An antibody Fv against an S26 family signal peptidase

The starting design is an antibody Fv modelled against an S26 family signal peptidase, possibly just one domain of it, from an Actinomycetota bacterium.

Target: MLPRSFKLRRFVVADRSMEPALVGGQAVIATRRGTAEPGQIRIFEHPLRPGFWLIKRVERIPETGRMWVLSDNRSLSTTDSRELGTVPIDGSYRVLCALPTWLVRIDSAPERP

Starting design: VH: EVKLVESEGGLVQPGSSMKFSCTASGFTILTYLMAWVRQVPGKGLEWVANIFAIVNVKDYLDSLKSRFIISRDNAKNILYLQMSSLKSEDTATYYCARQNDNGTFAYWGQGTTLTVSS VL: DIVMTQSQKFMSTSVGDRVSVTCKASQNIGRELAWYQQKPGQSPKALIYSASFRASGVPDRFTGSGSGTDFTLTINNVQSEDLAYFCQQTYDDSYTFGGGTKLEIK

In silico complex, binder last:
């Protein structure tokens, strides 16, 4: 068994691009460990806007180290692989679970950014 | 307002045990990565342990994992560090910290000092 | 464990100067590096995340650069107080810190 520790990170969903699976204001717990597979929700840094993180679903893995990702909310025009092409898997996080907005809101200090 | 307050430090003999608590206010510890970080006087910072309470995932500095236990009480919003078999090299100021969404540790307690001396 | 090295423990400088604090990782950590400021007797304060992005409320006289193994915090317009600066790798679960660099203002 390889390393048992996980690099875990909390992210907050900011927009509607992953509706209905994720809504704005939800927190997600994500890990850098493991392999990318179609169907996963992954969080990655925008390739042209360092520091800007996107959350999308992996549609396919067309080549080693790259993924093709789409927004779940097809009713919106949002940035995904249709504009970006493939994006790197390295440095991305896999979403493990989502927290409902009401649970996030009981954190009474929302002055995060 | 986010606030972290560590329990009072102490002077203990080698081989003793000690437990620190960190009381959080202004947020709940359930959904954040919480950590203990220590600083030996005149030296740098050393990561001790962290916990993600809602998924009950804990990690430790390898050299400390046999002697230190991180835990929490979600209802009381308190983080704990149980330290056993204490050695002189465990003498340090211990900080409680919370990870921000950008990955840094942006919120820290005031620190509490443990002295292990014969 | 990933070792983070800040080769200069002390640096002398003057108010208004530009100074560069360096940090070297023992392996490639990509851009998974943070910088912290610490005043004597106080807890650390986050300055930079992901090698180059300022934390909220941090003035733009602080800039971070580098990737891979070599990282730099550049401080423009150095202020008139003794401060320590620490790097931290955020690549793996050990979250190791550098040994710190203290500015001594002349």
């Amino acid at each position: 068994m390889l390393p048992r520790s996980f690099k875990l990170r909390r992210f907050v969903v900011a927009d509607r691009s992953m509706e209905p699976a994720l809504v704005g204001g939800q927190a997600v717990i994500a890990t850098r460990r493991g392999t990318a597979e179609p169907g996963q929700i992954r969080i990655f840094e925008h390739p042209l806007r360092p520091g800007f993180w996107l959350i999308k679903r992996v549609e396919r893995i067309p080549e080693t180290g790259r993924m093709w990702v789409l927004s779940d909310n097809r009713s919106l025009s949002t940035t995904d692989s249709r504009e970006l092409g493939t994006v790197p898997i390295d440095g991305s996080y896999r979403v493990l679970c989502a927290l409902p907005t009401w649970l996030v809101r009981i954190d009474s200090a929302p002055e995060r950014p | 307002e986010v606030k972290l307050v560590e329990s009072e430090g102490g002077l203990v003999q080698p081989g003793s045990s000690m437990k620190f608590s960190c009381t959080a206010s202004g947020f709940t510890i359930l959904t954040y990565l919480m950590a203990w970080v220590r600083q030996v006087p005149g030296k740098g910072l050393e990561w001790v342990a962290n916990i993600f309470a809602i998924v009950n995932v804990k990690d430790y500095l390898d050299s400390l994992k046999s002697r230190f236990i991180i835990s929490r009480d979600n209802a009381k919003n308190i983080l704990y560090l149980q330290m056993s078999s204490l050695k002189s090299e465990d003498t340090a100021t211990y900080y409680c910290a919370r990870q921000n969404d950008n990955g840094t540790f942006a919120y820290w307690g005031q620190g509490t000092t443990l002295t292990v001396s014969s | 464990d990933i070792v983070m090295t800040q080769s200069q423990k002390f640096m002398s400088t003057s108010v208004g100067d530009r100074v560069s604090v360096t940090c070297k990782a023992s392996q490639n950590i990509g851009r998974e590096l943070a910088w912290y400021q610490q005043k004597p007797g106080q807890s650390p304060k986050a300055l930079i995340y992901s090698a180059s992005f300022r934390a909220s409320g941090v003035p733009d006289r602080f800039t971070g650069s580098g990737s891979g193994t070599d990282f730099t915090l550049t401080i423009n317009n150095v202020q008139s107080e003794d401060l320590a600066y620490f790097c931290q790798q955020t690549y793996d679960d050990s979250y190791t810190f550098g040994g710190g660099t203290k500015l001594e203002i002349k």

H: and L: mark heavy- and light-chain residues, numbered sequentially along each chain; target residues have no prefix. The heavy chain lies against the strand running from L8 to R10 and a hydrophobic patch of I29, L99, L103 and I106. The light chain reaches S5, K7, R32, E45, P50 and G51. All structures and binding effects here are computed, not measured, and may be mistaken.

1. H:I54, in CDR-H2, rests against L99. Does the H:I54→Y variant hold onto the target as well as before? Yes, about as well, by prediction. The ring reaches R10, I29 and L103 as well as L99, but H:T31 loses its packing and H:Y32 its hydrogen bond to R10, so gains and losses may cancel. The starting design remains the current lead.

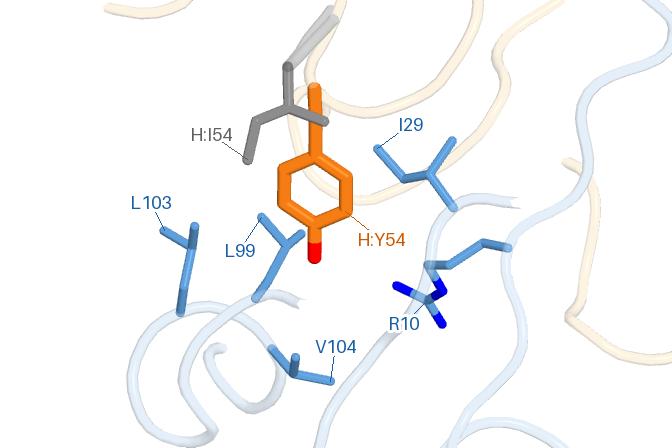
H:I54→Y near R10, I29, L99 and L103, with the old side chain gray, the new one orange and target residues blue. Here and below, any dashes link polar atoms that lie close in one sampled model; the text goes by what most predictions agree on, which may be fewer bonds.

2. L:F53, in CDR-L2, lies against P50 and G51. Is L:F53→Y a neutral change for binding? Yes, it is predicted to be. Tyrosine keeps G51 and hydrogen-bonds to the P50 backbone, while a few heavy-chain contacts drop away.

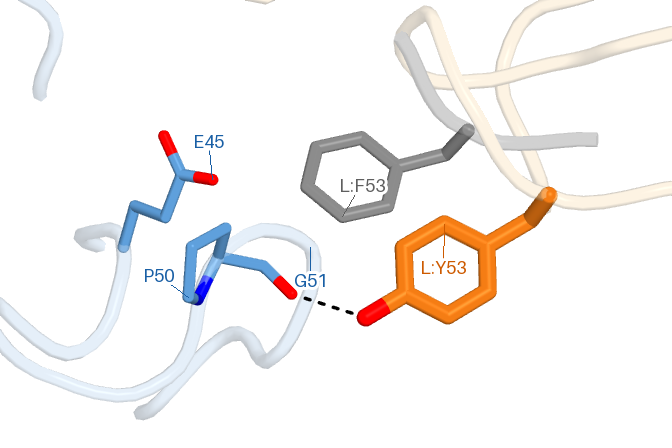
L:F53→Y beside E45, P50 and G51.

3. H:N102, in CDR-H3, makes a backbone hydrogen bond with R9. Is it true that H:N102→W would leave binding unaffected? Yes, essentially, in the model. The bond survives and the indole meets E111, R112 and P113. This tail of the target may be too mobile to reward packing.

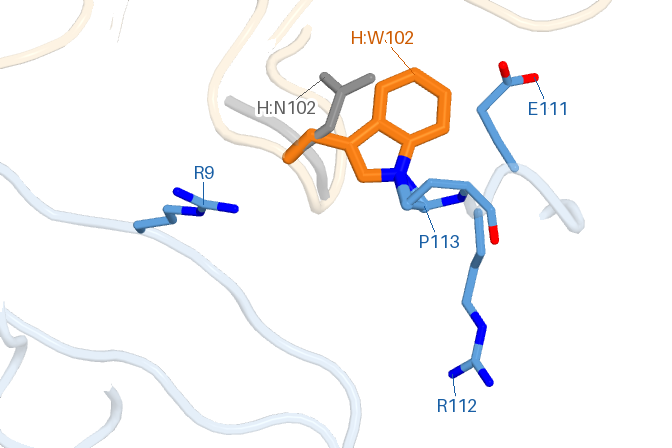
H:N102→W with R9, E111, R112 and P113.

4. H:D101 has a backbone hydrogen bond with R9 and a salt bridge with R10. Which way does H:D101→N shift affinity? Neither way, the prediction says. Asparagine keeps the R9 bond and hydrogen-bonds to R10, suggesting that a neutral polar partner suffices.

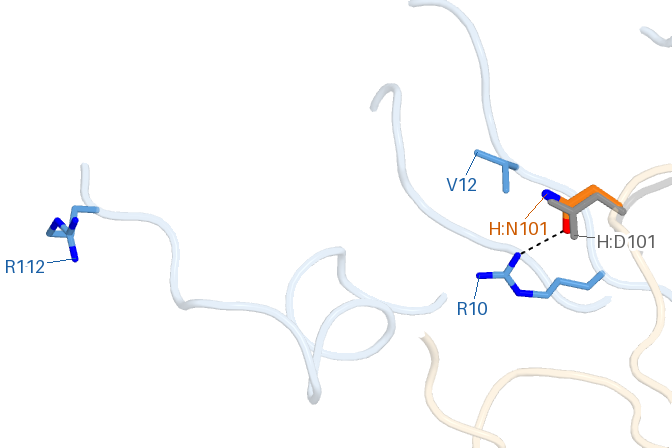
H:D101→N near R10, V12 and R112.

5. H:Y107, at the end of CDR-H3, has no lasting contact with the target. Would you expect H:Y107→H to destabilise the complex? No, computed stability stays about the same. Histidine also stays clear of the target, which probably explains it.

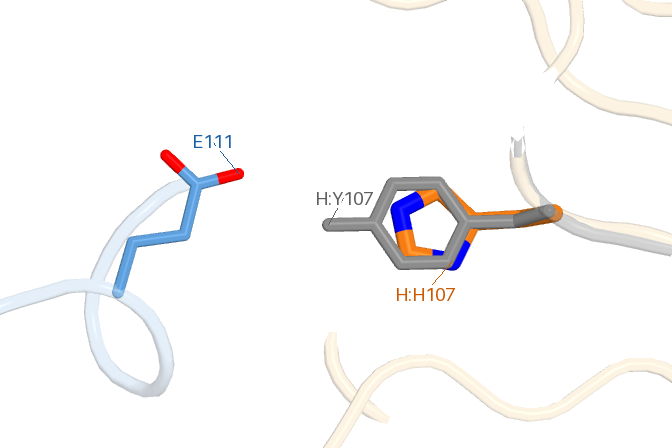
H:Y107→H with E111.

6. H:V55, in CDR-H2, only grazes L8 and C97. Does the H:V55→W variant hold on as well as before? Yes, the modelled grip is much the same. Tryptophan settles against L8, I29, L96 and C97, but H:I54 loses L99, perhaps trading one hydrophobic contact for another.

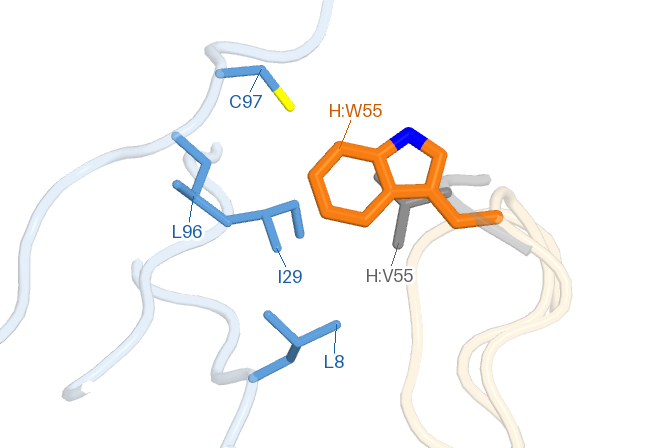
H:V55→W among L8, I29, L96 and C97.

7. Back at L:F53, on P50 and G51, is L:F53→K a neutral change? Yes, neutral by prediction. Lysine touches only G51 and forms no salt bridge with nearby E45, so its charge seems to go unused.

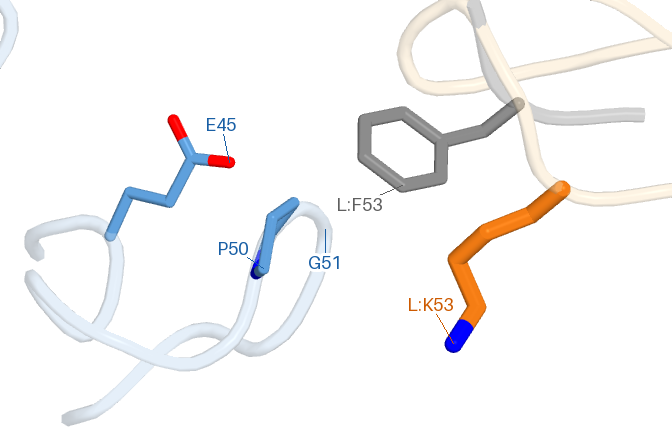
L:F53→K beside E45, P50 and G51.

8. Is it true that L:F53→H, a smaller ring against P50 and G51, would leave binding unaffected? Yes, predicted binding hardly moves. Like tyrosine, histidine touches G51 and hydrogen-bonds to the P50 backbone, a bond that is apparently worth little.

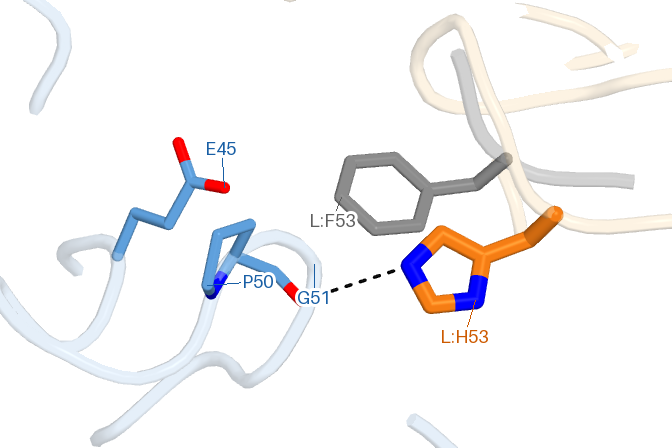
L:F53→H beside E45, P50 and G51.

9. Which way does affinity shift when L:F53→S removes the ring that covers P50 and G51? Neither way; computed affinity is about unchanged. Serine makes no lasting target contact, which suggests that the ring contributes little.

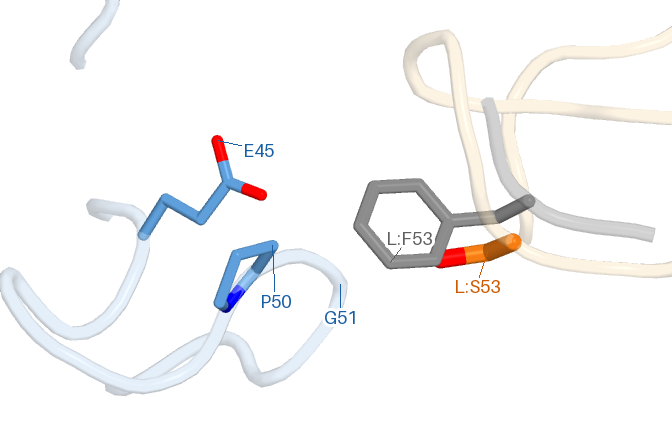
L:F53→S beside E45, P50 and G51.

10. Would you expect L:F53→W, a larger ring against the same P50 and G51, to destabilise the complex? No, modelled stability holds. Tryptophan touches G51 and hydrogen-bonds to the P50 backbone. The position seems indifferent to size and polarity alike.

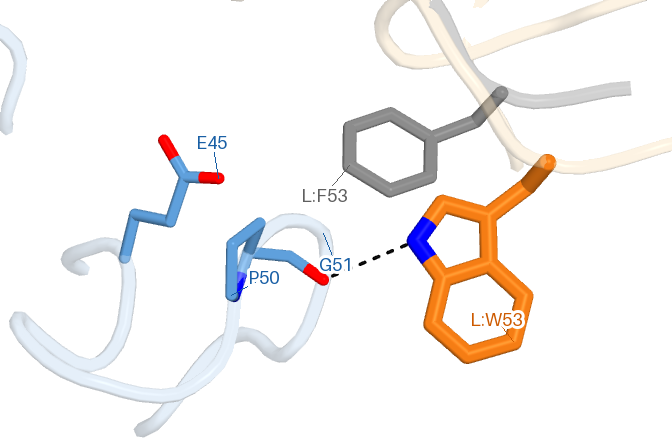
L:F53→W beside E45, P50 and G51.

11. H:T28, in CDR-H1, leans on I106. Does the H:T28→N variant hold on as well as before? Yes, just as well in the prediction. Asparagine gives up I106 and merely brushes L103, so that contact is probably dispensable. No substitution so far is carried forward.

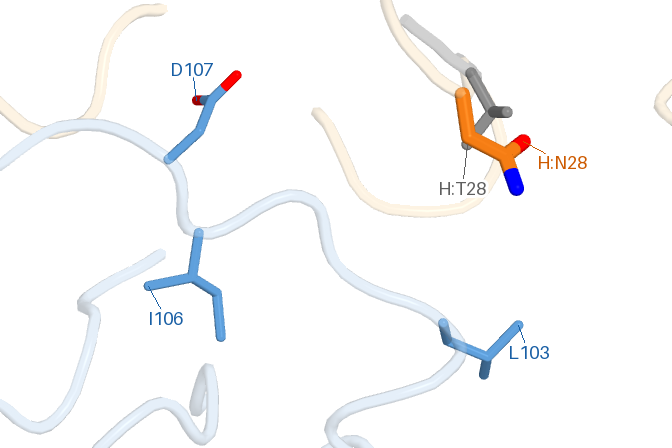
H:T28→N near L103, I106 and D107.

12. L:Y91, in CDR-L3, makes only glancing contact with K7. Is L:Y91→H a neutral change? No, it is predicted to be strongly beneficial, and the variant becomes the current lead. L:H91 makes a backbone hydrogen bond with R32, and the pose shifts. R4 gains a salt bridge with L:D1 and a backbone hydrogen bond with H:Y60, while H:T31 loses its bond to D107. The benefit may come from this reseating more than from any one contact.

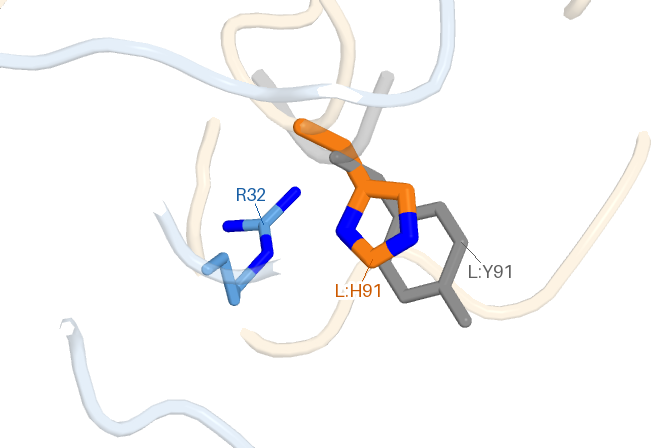
L:Y91→H with R32.

13. In the current lead, L:Y95 of CDR-L3 hydrogen-bonds to K7. Is it true that L:Y95→H would leave binding unaffected? No, predicted binding drops, and the substitution is set aside. Histidine has no lasting target contact, probably because it is too short to reach K7 as tyrosine does.

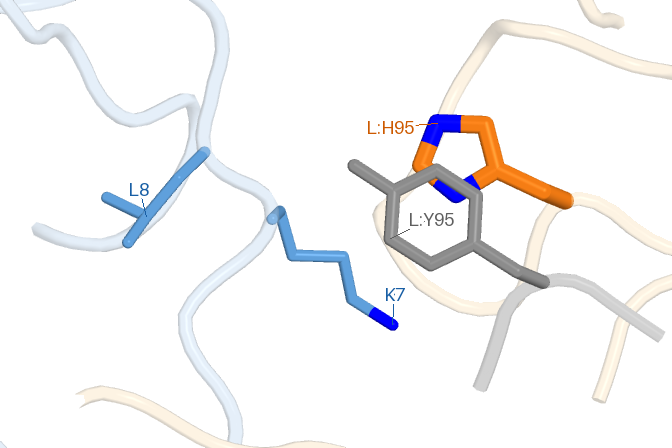
L:Y95→H near K7 and L8.

14. H:L33, in CDR-H1, makes no consistent contact with the target. Which way does H:L33→W shift affinity? Sharply downward, by prediction, so leucine stays. Tryptophan presses on L8 and hydrogen-bonds to its backbone, but the H:Y32 bond to R10, the H:F52 packing against R9 and the L:Y95 bond to K7 all disappear. The bulky ring probably wedges the central strand away from its partners.

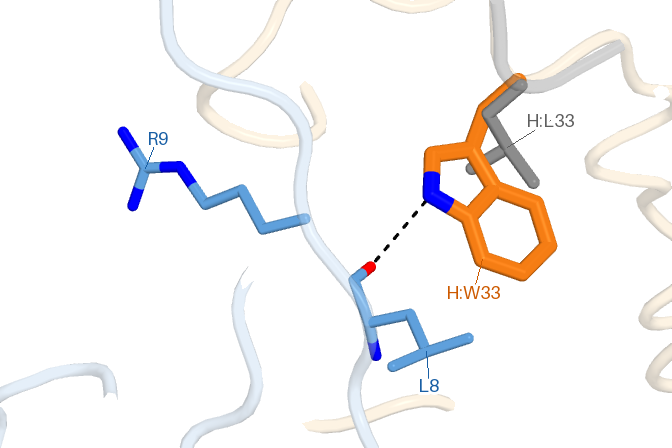
H:L33→W with L8 and R9.

15. H:G103, in CDR-H3, has no lasting target contact. Would you expect H:G103→E to destabilise the complex? No, the complex is predicted to be more stable, and this variant, which retains L:Y91→H, becomes the current lead. Glutamate forms salt bridges with K7 and R9 and lies along R9. It seems to fill an empty spot with the charge these basic side chains favor.

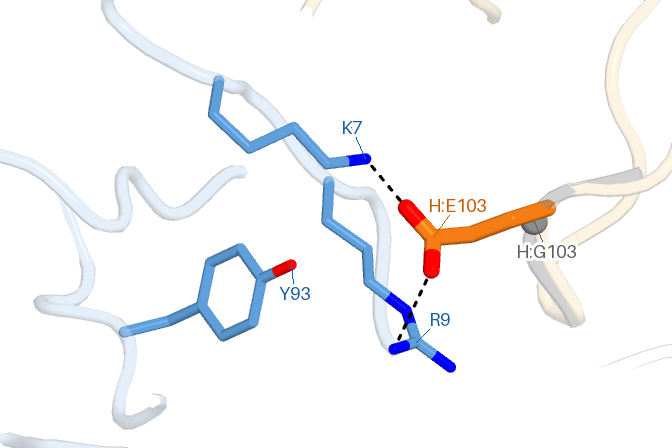
H:G103→E near K7, R9 and Y93.

16. In this lead, H:D101 still has its backbone bond with R9 and salt bridge with R10. Does the H:D101→N variant hold on as well as before? Yes, about as well in the model, and aspartate stays. Asparagine keeps the R9 bond and both touches and hydrogen-bonds to R10, though D107 loses its links to H:Y32 and H:R98. Again the charge appears optional.

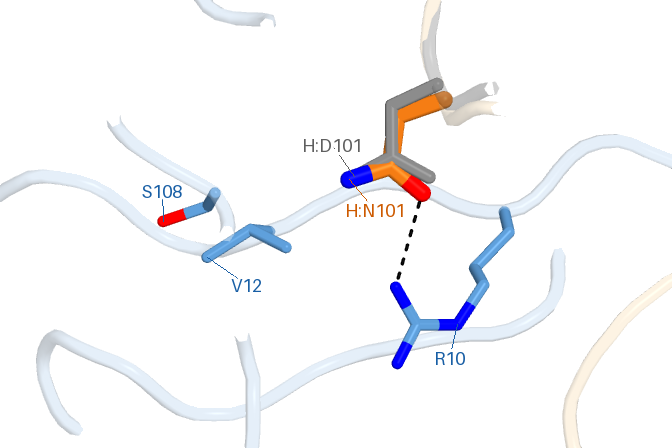
H:D101→N near R10, V12 and S108.

The best design overall carries L:Y91→H + H:G103→E and is predicted to bind far better than the start, with moderate confidence in the modelled interface. In this model R4 pairs with H:D62, and neither the L:H91 bond to R32 nor the L:Y95 bond to K7 persists, so those contacts are uncertain explanations.

Final design: VH: EVKLVESEGGLVQPGSSMKFSCTASGFTILTYLMAWVRQVPGKGLEWVANIFAIVNVKDYLDSLKSRFIISRDNAKNILYLQMSSLKSEDTATYYCARQNDNETFAYWGQGTTLTVSS VL: DIVMTQSQKFMSTSVGDRVSVTCKASQNIGRELAWYQQKPGQSPKALIYSASFRASGVPDRFTGSGSGTDFTLTINNVQSEDLAYFCQQTHDDSYTFGGGTKLEIK

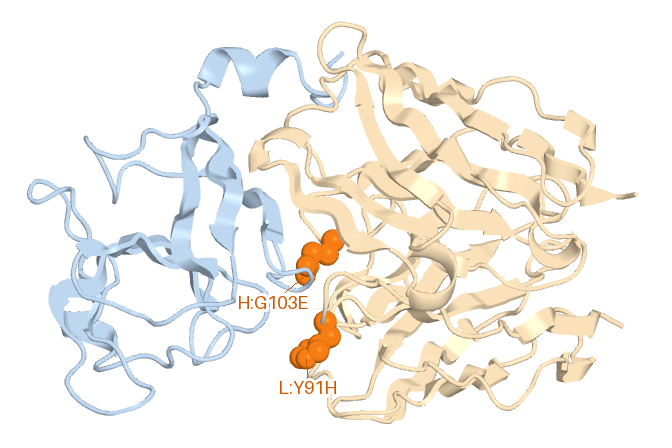
The final complex, with the target pale blue, the binder pale orange and side chains that differ from the start as orange spheres.

What does this target want from a binder? The predictions favor acidic and polar partners for its basic stretch from K7 to R10: glutamate at H:103 for K7 and R9, aspartate or asparagine at H:101 and tyrosine at H:32 for R10, and backbone hydrogen bonds from H:T31, H:D101 and L:T90. Around these, L:E32 pairs with R32 and H:R98 with D107, while hydrophobic H:F52, H:I54 and H:V57 cover L8, I29 and L99. In CDR-L3 they favor histidine over tyrosine at L:91, but tyrosine over histidine at L:95. They offer no reward for larger rings at H:54, H:55 or H:102, or for any change tried at L:53. Above all, they warn against tryptophan at H:33, where added bulk appears to disrupt the contacts along the central strand.